The target was a bacterial pleckstrin homology domain-containing protein.

Target sequence: MAKLEQTLSGDFDSILRRIEDGILNGSLSASLEDSSDFHGETARCSVRVFERYSYIGKNRVSMNLTLFQNNETIKLTAITSGGSQAVFFKINTWGEEAFLDKLRELI

Starting nanobody, numbered sequentially along the chain: QVQLAESGGGLVQPGGSLRLSCSASGGSFVLHEMGWYRQAPGKQRELVASIKAGGSGRTNYADSVKGRFTISRDNVEKRVYLEMNNLKPEDTAVYYCNAKYSSDNYWGQGTQVTVSS

This is the structural model for those sequences.
Amino acid sequence: MAKLEQTLSGDFDSILRRIEDGILNGSLSASLEDSSDFHGETARCSVRVFERYSYIGKNRVSMNLTLFQNNETIKLTAITSGGSQAVFFKINTWGEEAFLDKLRELI
Amino acid sequence: QVQLAESGGGLVQPGGSLRLSCSASGGSFVLHEMGWYRQAPGKQRELVASIKAGGSGRTNYADSVKGRFTISRDNVEKRVYLEMNNLKPEDTAVYYCNAKYSSDNYWGQGTQVTVSS
């Protein structure tokens, strides 16, 4: 598994849309597997589960993206996990990091 | 705001084939999970097939249509298709295109499919 956490500033909806469009329209051939949104009086949270195929790992890699805003502070957490054959253990972490590298380009 | 329009319905004999098309406008098409639902007279609307948002093309089918129906999407042209083969009288229904994103849920007006001798 690999993880990216970051504090962001700006517009929550703009950040979320940029991430979604970049992942789903990009060359990654990714899918949005599921999504959820929560709205409270002072906070909001969006959860997105993306999935893509990693040619290097010959496996599918998932990304759980959570975007949380409390007042003006926006926090992002992205956790990637692979569900692959064990034959290429070192290569599996490359697929997980590569998915996070794409996200790093969008934020 | 997503607007959906179905086409391709009609009358066909048992064992025949039809291809349904749904065009989408407005919103970001790639973000939506697309689906086909059907409703026969006096019955509840039921899922026929769905395809996940994005480019991977993961699909799900009702047991009653597996092996006979194929859903696909074209993210460039903003269309979703249902290829229906080996049609049976029990497939007779109004078929609806559906688009989902988070809590948003959009429906087309429907297209009639009738399978009869």

All structures and outcomes here were predicted by computation, and none was measured.

Computationally, the binder carrying A53L bound far less favorably than the starting design. In CDR2, A53 had formed a backbone hydrogen bond with target strand residue L32. With leucine, no reliable complex emerged, perhaps because closely paired backbones leave little room for a larger side chain.

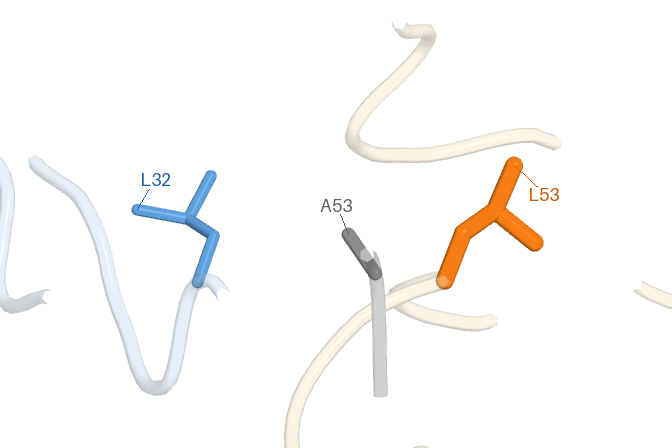
A53L near target L32, with the old side chain gray, the new one orange and target residues blue. Here and below, any dashes link polar atoms that lie close in one sampled model; the text counts only contacts that most of the models share.

With K52M/Y101W, the binder was predicted to bind much more loosely. K52 in CDR2 had rested against target E33 and hydrogen-bonded to its backbone. Y101 in CDR3 had hydrogen-bonded to target E20 and R48 while touching E20 and L32. The variant could not be placed confidently, and the two mutations' effects could not be separated.

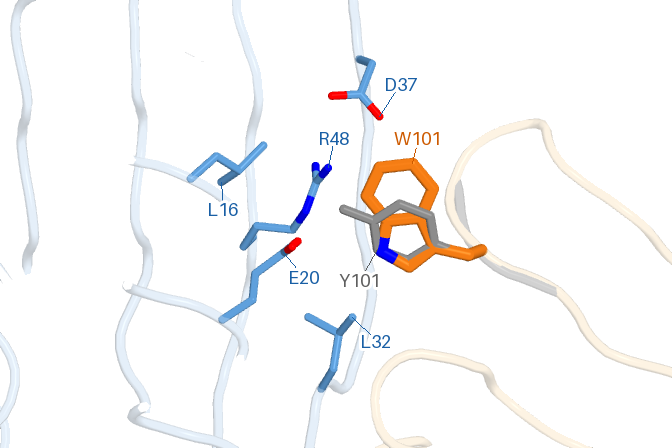
Y101W overlaid on the earlier pose, with target L16, E20, L32, D37 and R48.

Carrying L31W/R58Y, the binder was impaired in predicted binding. In CDR1, tryptophan kept the leucine's contacts with target R17 and E20 and added a hydrogen bond to D21. In CDR2, tyrosine gave up the arginine's salt bridge with target E33 and found no lasting partner. Binder K52 took over that bridge but lost its bond to the E33 backbone. Either mutation could have been responsible.

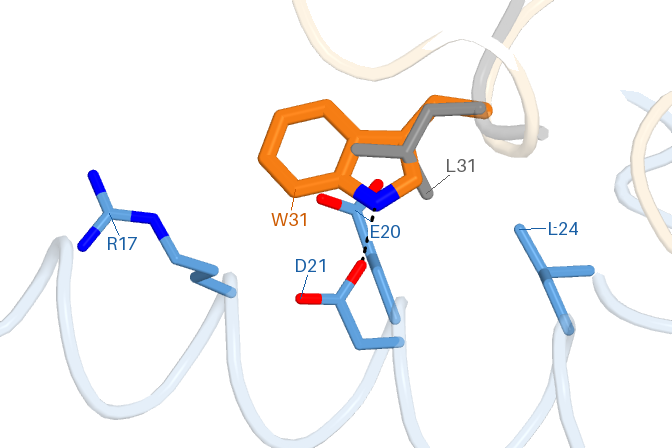
L31W beside target R17, E20, D21 and L24.

Following Y101D, the modelled complex was far less stable, with no dependable binding position. Aspartate removed the ring that had lain against target L32 and would bring a negative charge near target E20, both plausible costs.

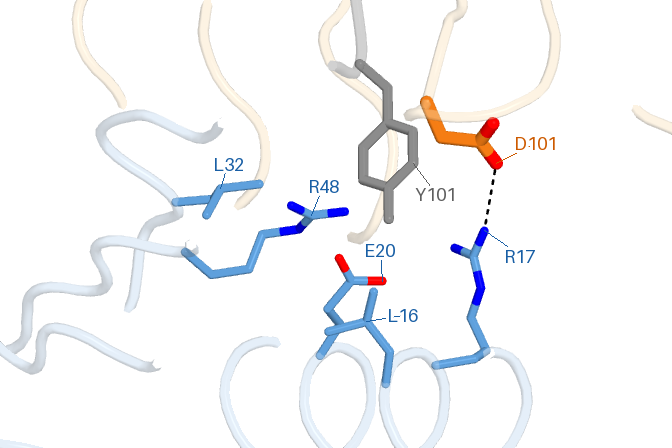
Y101D among target L16, R17, E20, L32 and R48.

The binder carrying A53W/R58N compared very unfavorably with the running best in the predictions, and its placement was uncertain. Tryptophan may have crowded the backbone pairing with target L32, while neutral asparagine could not replace the salt bridge to target E33.

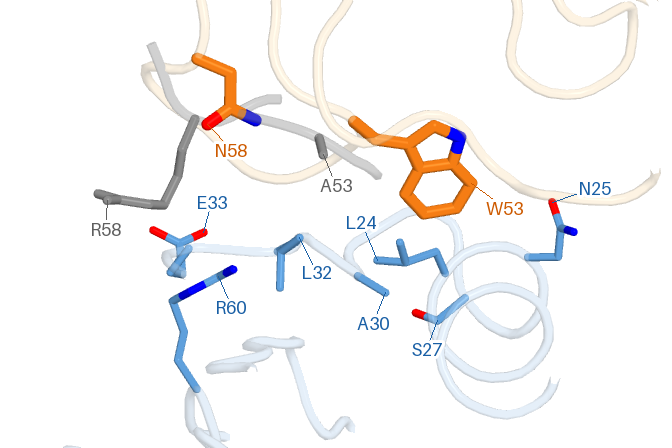
A53W/R58N with target L24, N25, S27, A30, L32, E33 and R60.

For K52H/G55L, the prediction was much looser binding. Histidine touched target S31 and E33 but lacked the lysine's bond to the E33 backbone. Leucine, also in CDR2, kept the glycine's backbone bond to target A30 and reached N25, S27 and L28. Meanwhile, binder Y101 lost its hold on target L32 and R48, so the added contacts may have come at the expense of the wider fit.

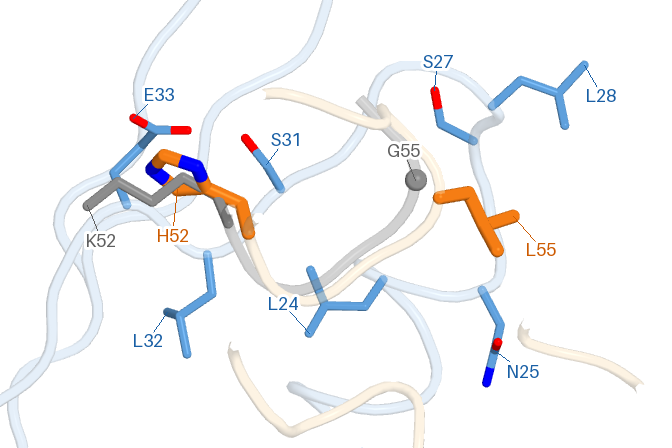
K52H/G55L with target L24, N25, S27, L28, S31, L32 and E33.

Carrying Y101W alone, the binder was severely impaired in computed binding and had no trustworthy orientation. This mutation could therefore account for the K52M/Y101W result, leaving K52M unjudged. An aromatic ring was evidently insufficient: tyrosine's size and hydroxyl probably suited the space between target E20, L32 and R48.

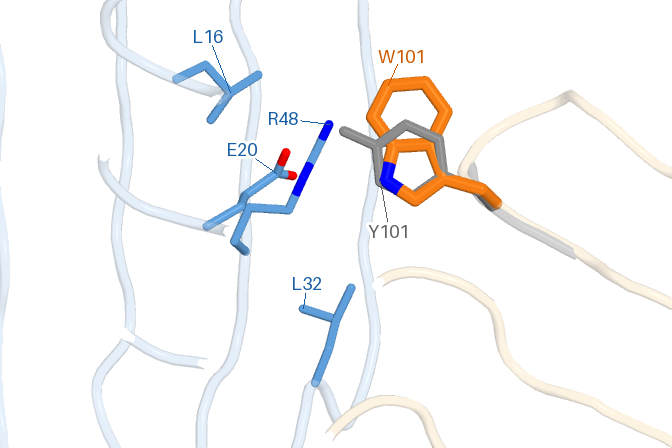
Y101W overlaid on the earlier pose, with target L16, E20, L32 and R48.

Following S28H/A53V, the complex was predicted to be far less stable, and no convincing arrangement was found. S28 in CDR1 had only grazed target R17 and D21, whereas A53 had paired with the L32 backbone. Crowding by valine would fit the other enlargements of A53, although histidine could also have contributed.

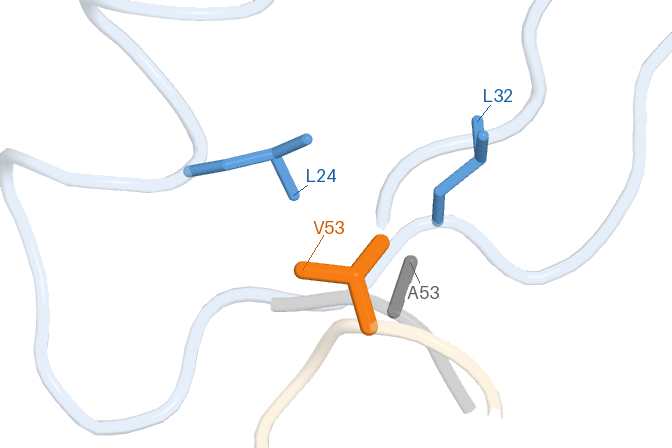
A53V beside target L24 and L32.

Computationally, the binder carrying G55P bound more favorably, and it became the running best. Proline, which has no backbone NH, lost the glycine's hydrogen bond to target A30 but settled against L24 on the helix and L28 and A30 in the adjoining loop. Binder Y101 also gained contact with target R48, and binder S102 a bond to the D37 backbone. The compact ring plausibly covered nonpolar surface while stiffening CDR2.

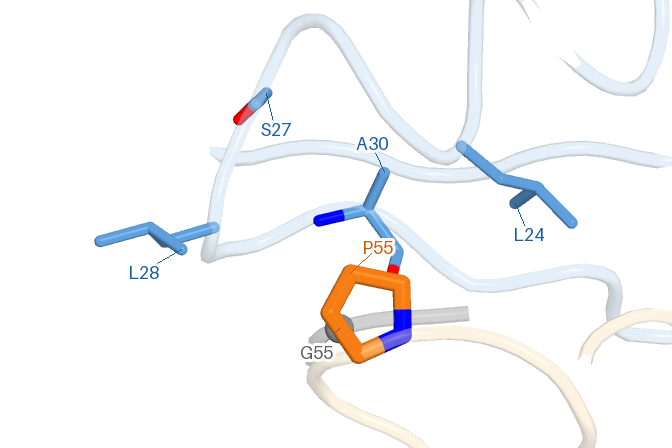
G55P with target L24, S27, L28 and A30.

With S56G added, the binder was predicted to bind more tightly, and this mutation was carried forward too. The CDR2 serine had leaned on target S29 and paired with the A30 backbone. Glycine kept that pairing and added a backbone bond to target L28. Its conformational freedom probably let the chain follow the target's loop more closely.

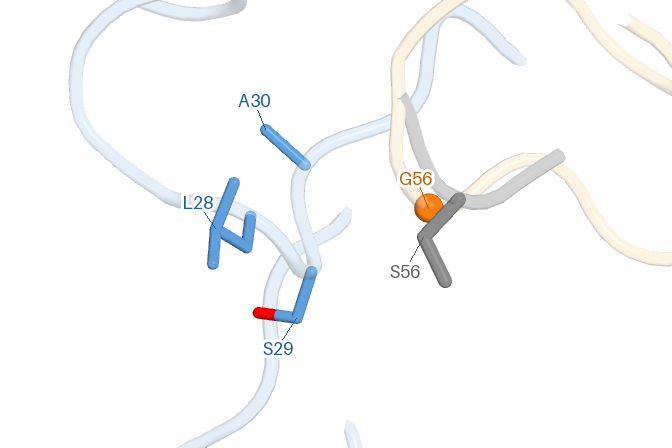
S56G beside target L28, S29 and A30.

Carrying S28N, the binder was essentially unchanged in predicted binding, so the running best stood. Serine had brushed target R17, and asparagine brushed R17 and D21 without forming a firm interaction.

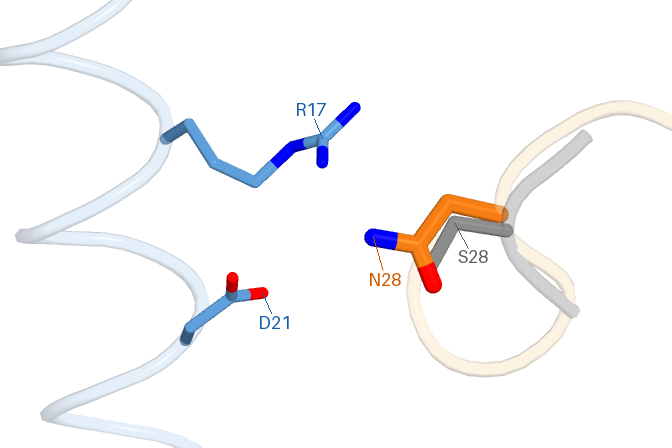
S28N near target R17 and D21.

Following S102T, the modelled complex was less stable. The CDR3 serine had hydrogen-bonded through its backbone to target S35 and had also bonded to the side chain and backbone of D37. Threonine merely lay against D37, suggesting that its extra methyl disturbed this geometry. In CDR2, P55 also lost contact with target L24, and G56 its bond to L28.

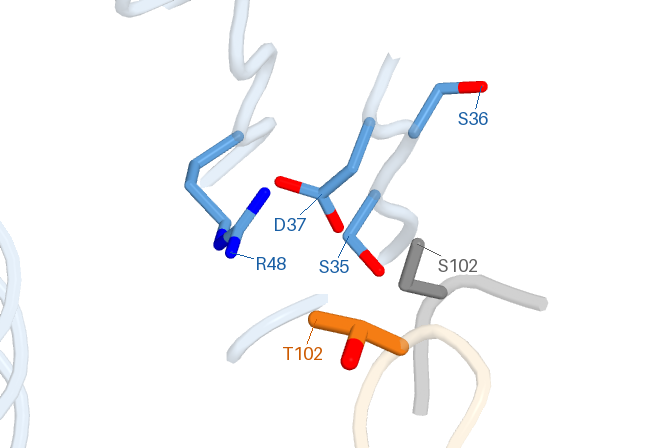
S102T with target S35, S36, D37 and R48.

In the computation, the binder carrying G56R bound far less favorably than the running best. The backbone bonds to target L28 and A30 gave way to glancing contact, and binder P55 left target L24. As with serine, a side chain here seemed to hinder close pairing with the loop.

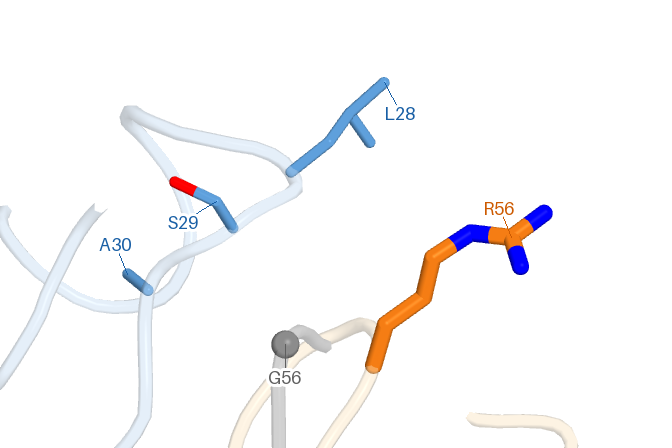
G56R beside target L28, S29 and A30.

With L31P/R58H, much looser binding was expected, and the binder's position was unresolved. L31 had lain against target R17 and E20. R58 had by then formed a salt bridge with target E51, despite sitting near the positive R60. Proline may have distorted CDR1, and the shorter, mostly neutral histidine would be a poor partner for E51, but neither was tested alone.

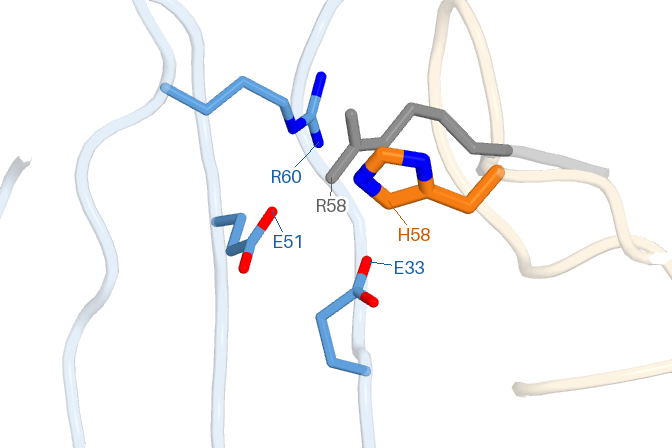
R58H overlaid on the earlier pose, with target E33, E51 and R60.

Carrying G56M/S102Y, the binder was greatly impaired in predicted binding, with no credible docked structure. Both mutations put bulk where small residues had hydrogen-bonded closely, G56 to target L28 and A30, and S102 to target S35 and D37. Either could have pushed the partners apart.

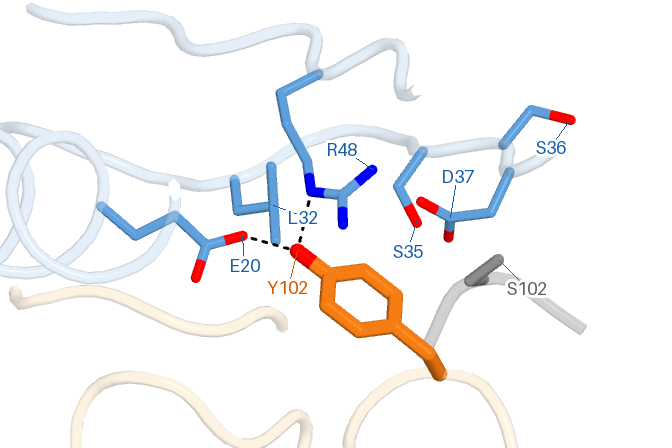
S102Y among target E20, L32, S35, S36, D37 and R48.

Following S28N/L31T, the computed complex was more stable, and this variant became the running best. Threonine kept the leucine's contact with target E20 but not R17, while N28 now hydrogen-bonded to target D21. Since S28N alone had made little difference, L31T appeared necessary for the gain. The smaller, polar threonine may have suited this charged helix face or let N28 approach it.

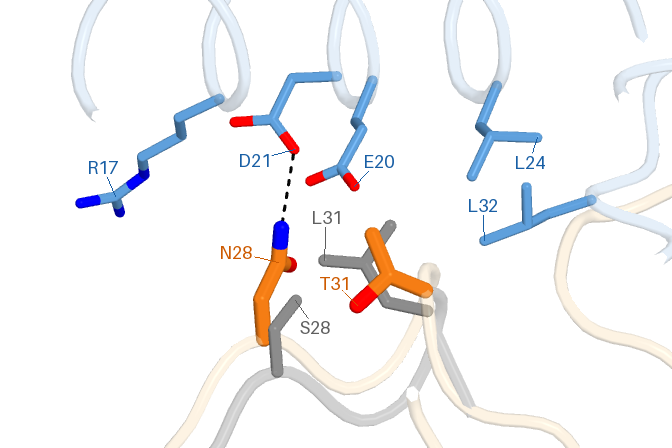
S28N/L31T with target R17, E20, D21, L24 and L32.

Computationally, the binder carrying P55V bound less favorably than the running best. Valine restored the backbone bond to target A30 but traded the proline's contacts with L24 and L28 for S29. Binder G56 lost its backbone bonds to target L28 and A30, bonding to R60 instead. Binder T31 moved from target E20 to L24, and binder V30 reached N25. This rearrangement suggested that proline's shape mattered beyond its nonpolar character.

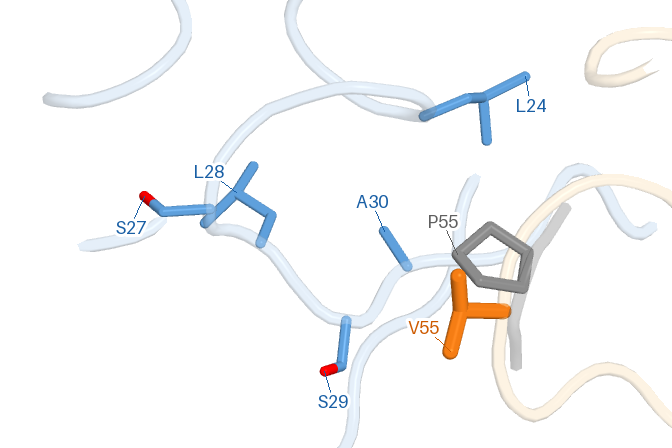
P55V with target L24, S27, L28, S29 and A30.

The best design overall carried S28N/L31T/G55P/S56G. It was predicted to bind far better than the starting nanobody, with a confidently modelled interface.

Final sequence: QVQLAESGGGLVQPGGSLRLSCSASGGNFVTHEMGWYRQAPGKQRELVASIKAGPGGRTNYADSVKGRFTISRDNVEKRVYLEMNNLKPEDTAVYYCNAKYSSDNYWGQGTQVTVSS

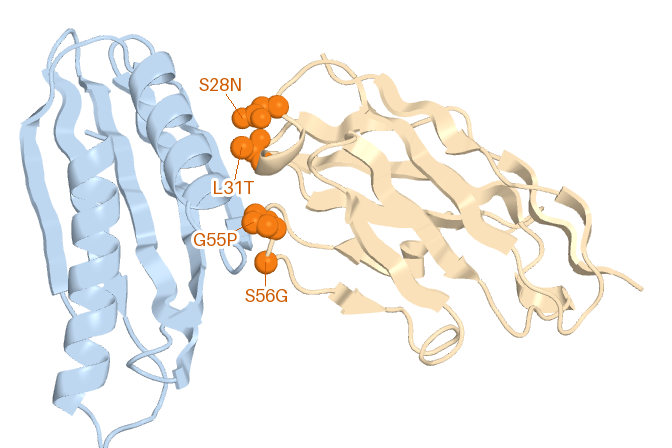
The final complex, with the target pale blue, the binder pale orange and the changed side chains as orange spheres.

Against this target, the predictions favored a CDR2 that fitted backbone to backbone: a small A53 opposite target L32, a rigid P55 on target L24 and L28, and a flexible G56 paired with target L28 and A30. The best design also kept the long, positive K52 and R58 facing target E33, with R58 reaching E51 as well, although neither was mutated alone.

In CDR3, the predictions favored tyrosine at 101, linking target E20 and R48 while covering L32, and serine at 102, bonding to target S35 and D37. In CDR1, they favored the modest polar pair N28 and T31 against target D21 and E20, alongside the nonpolar V30 on target L24.

The main things to avoid were added bulk at binder positions 53, 56 and 102, and replacement of Y101 with either an acid or a larger ring. New contacts did not improve predicted binding when established hydrogen bonds and salt bridges across the interface were broadly disrupted.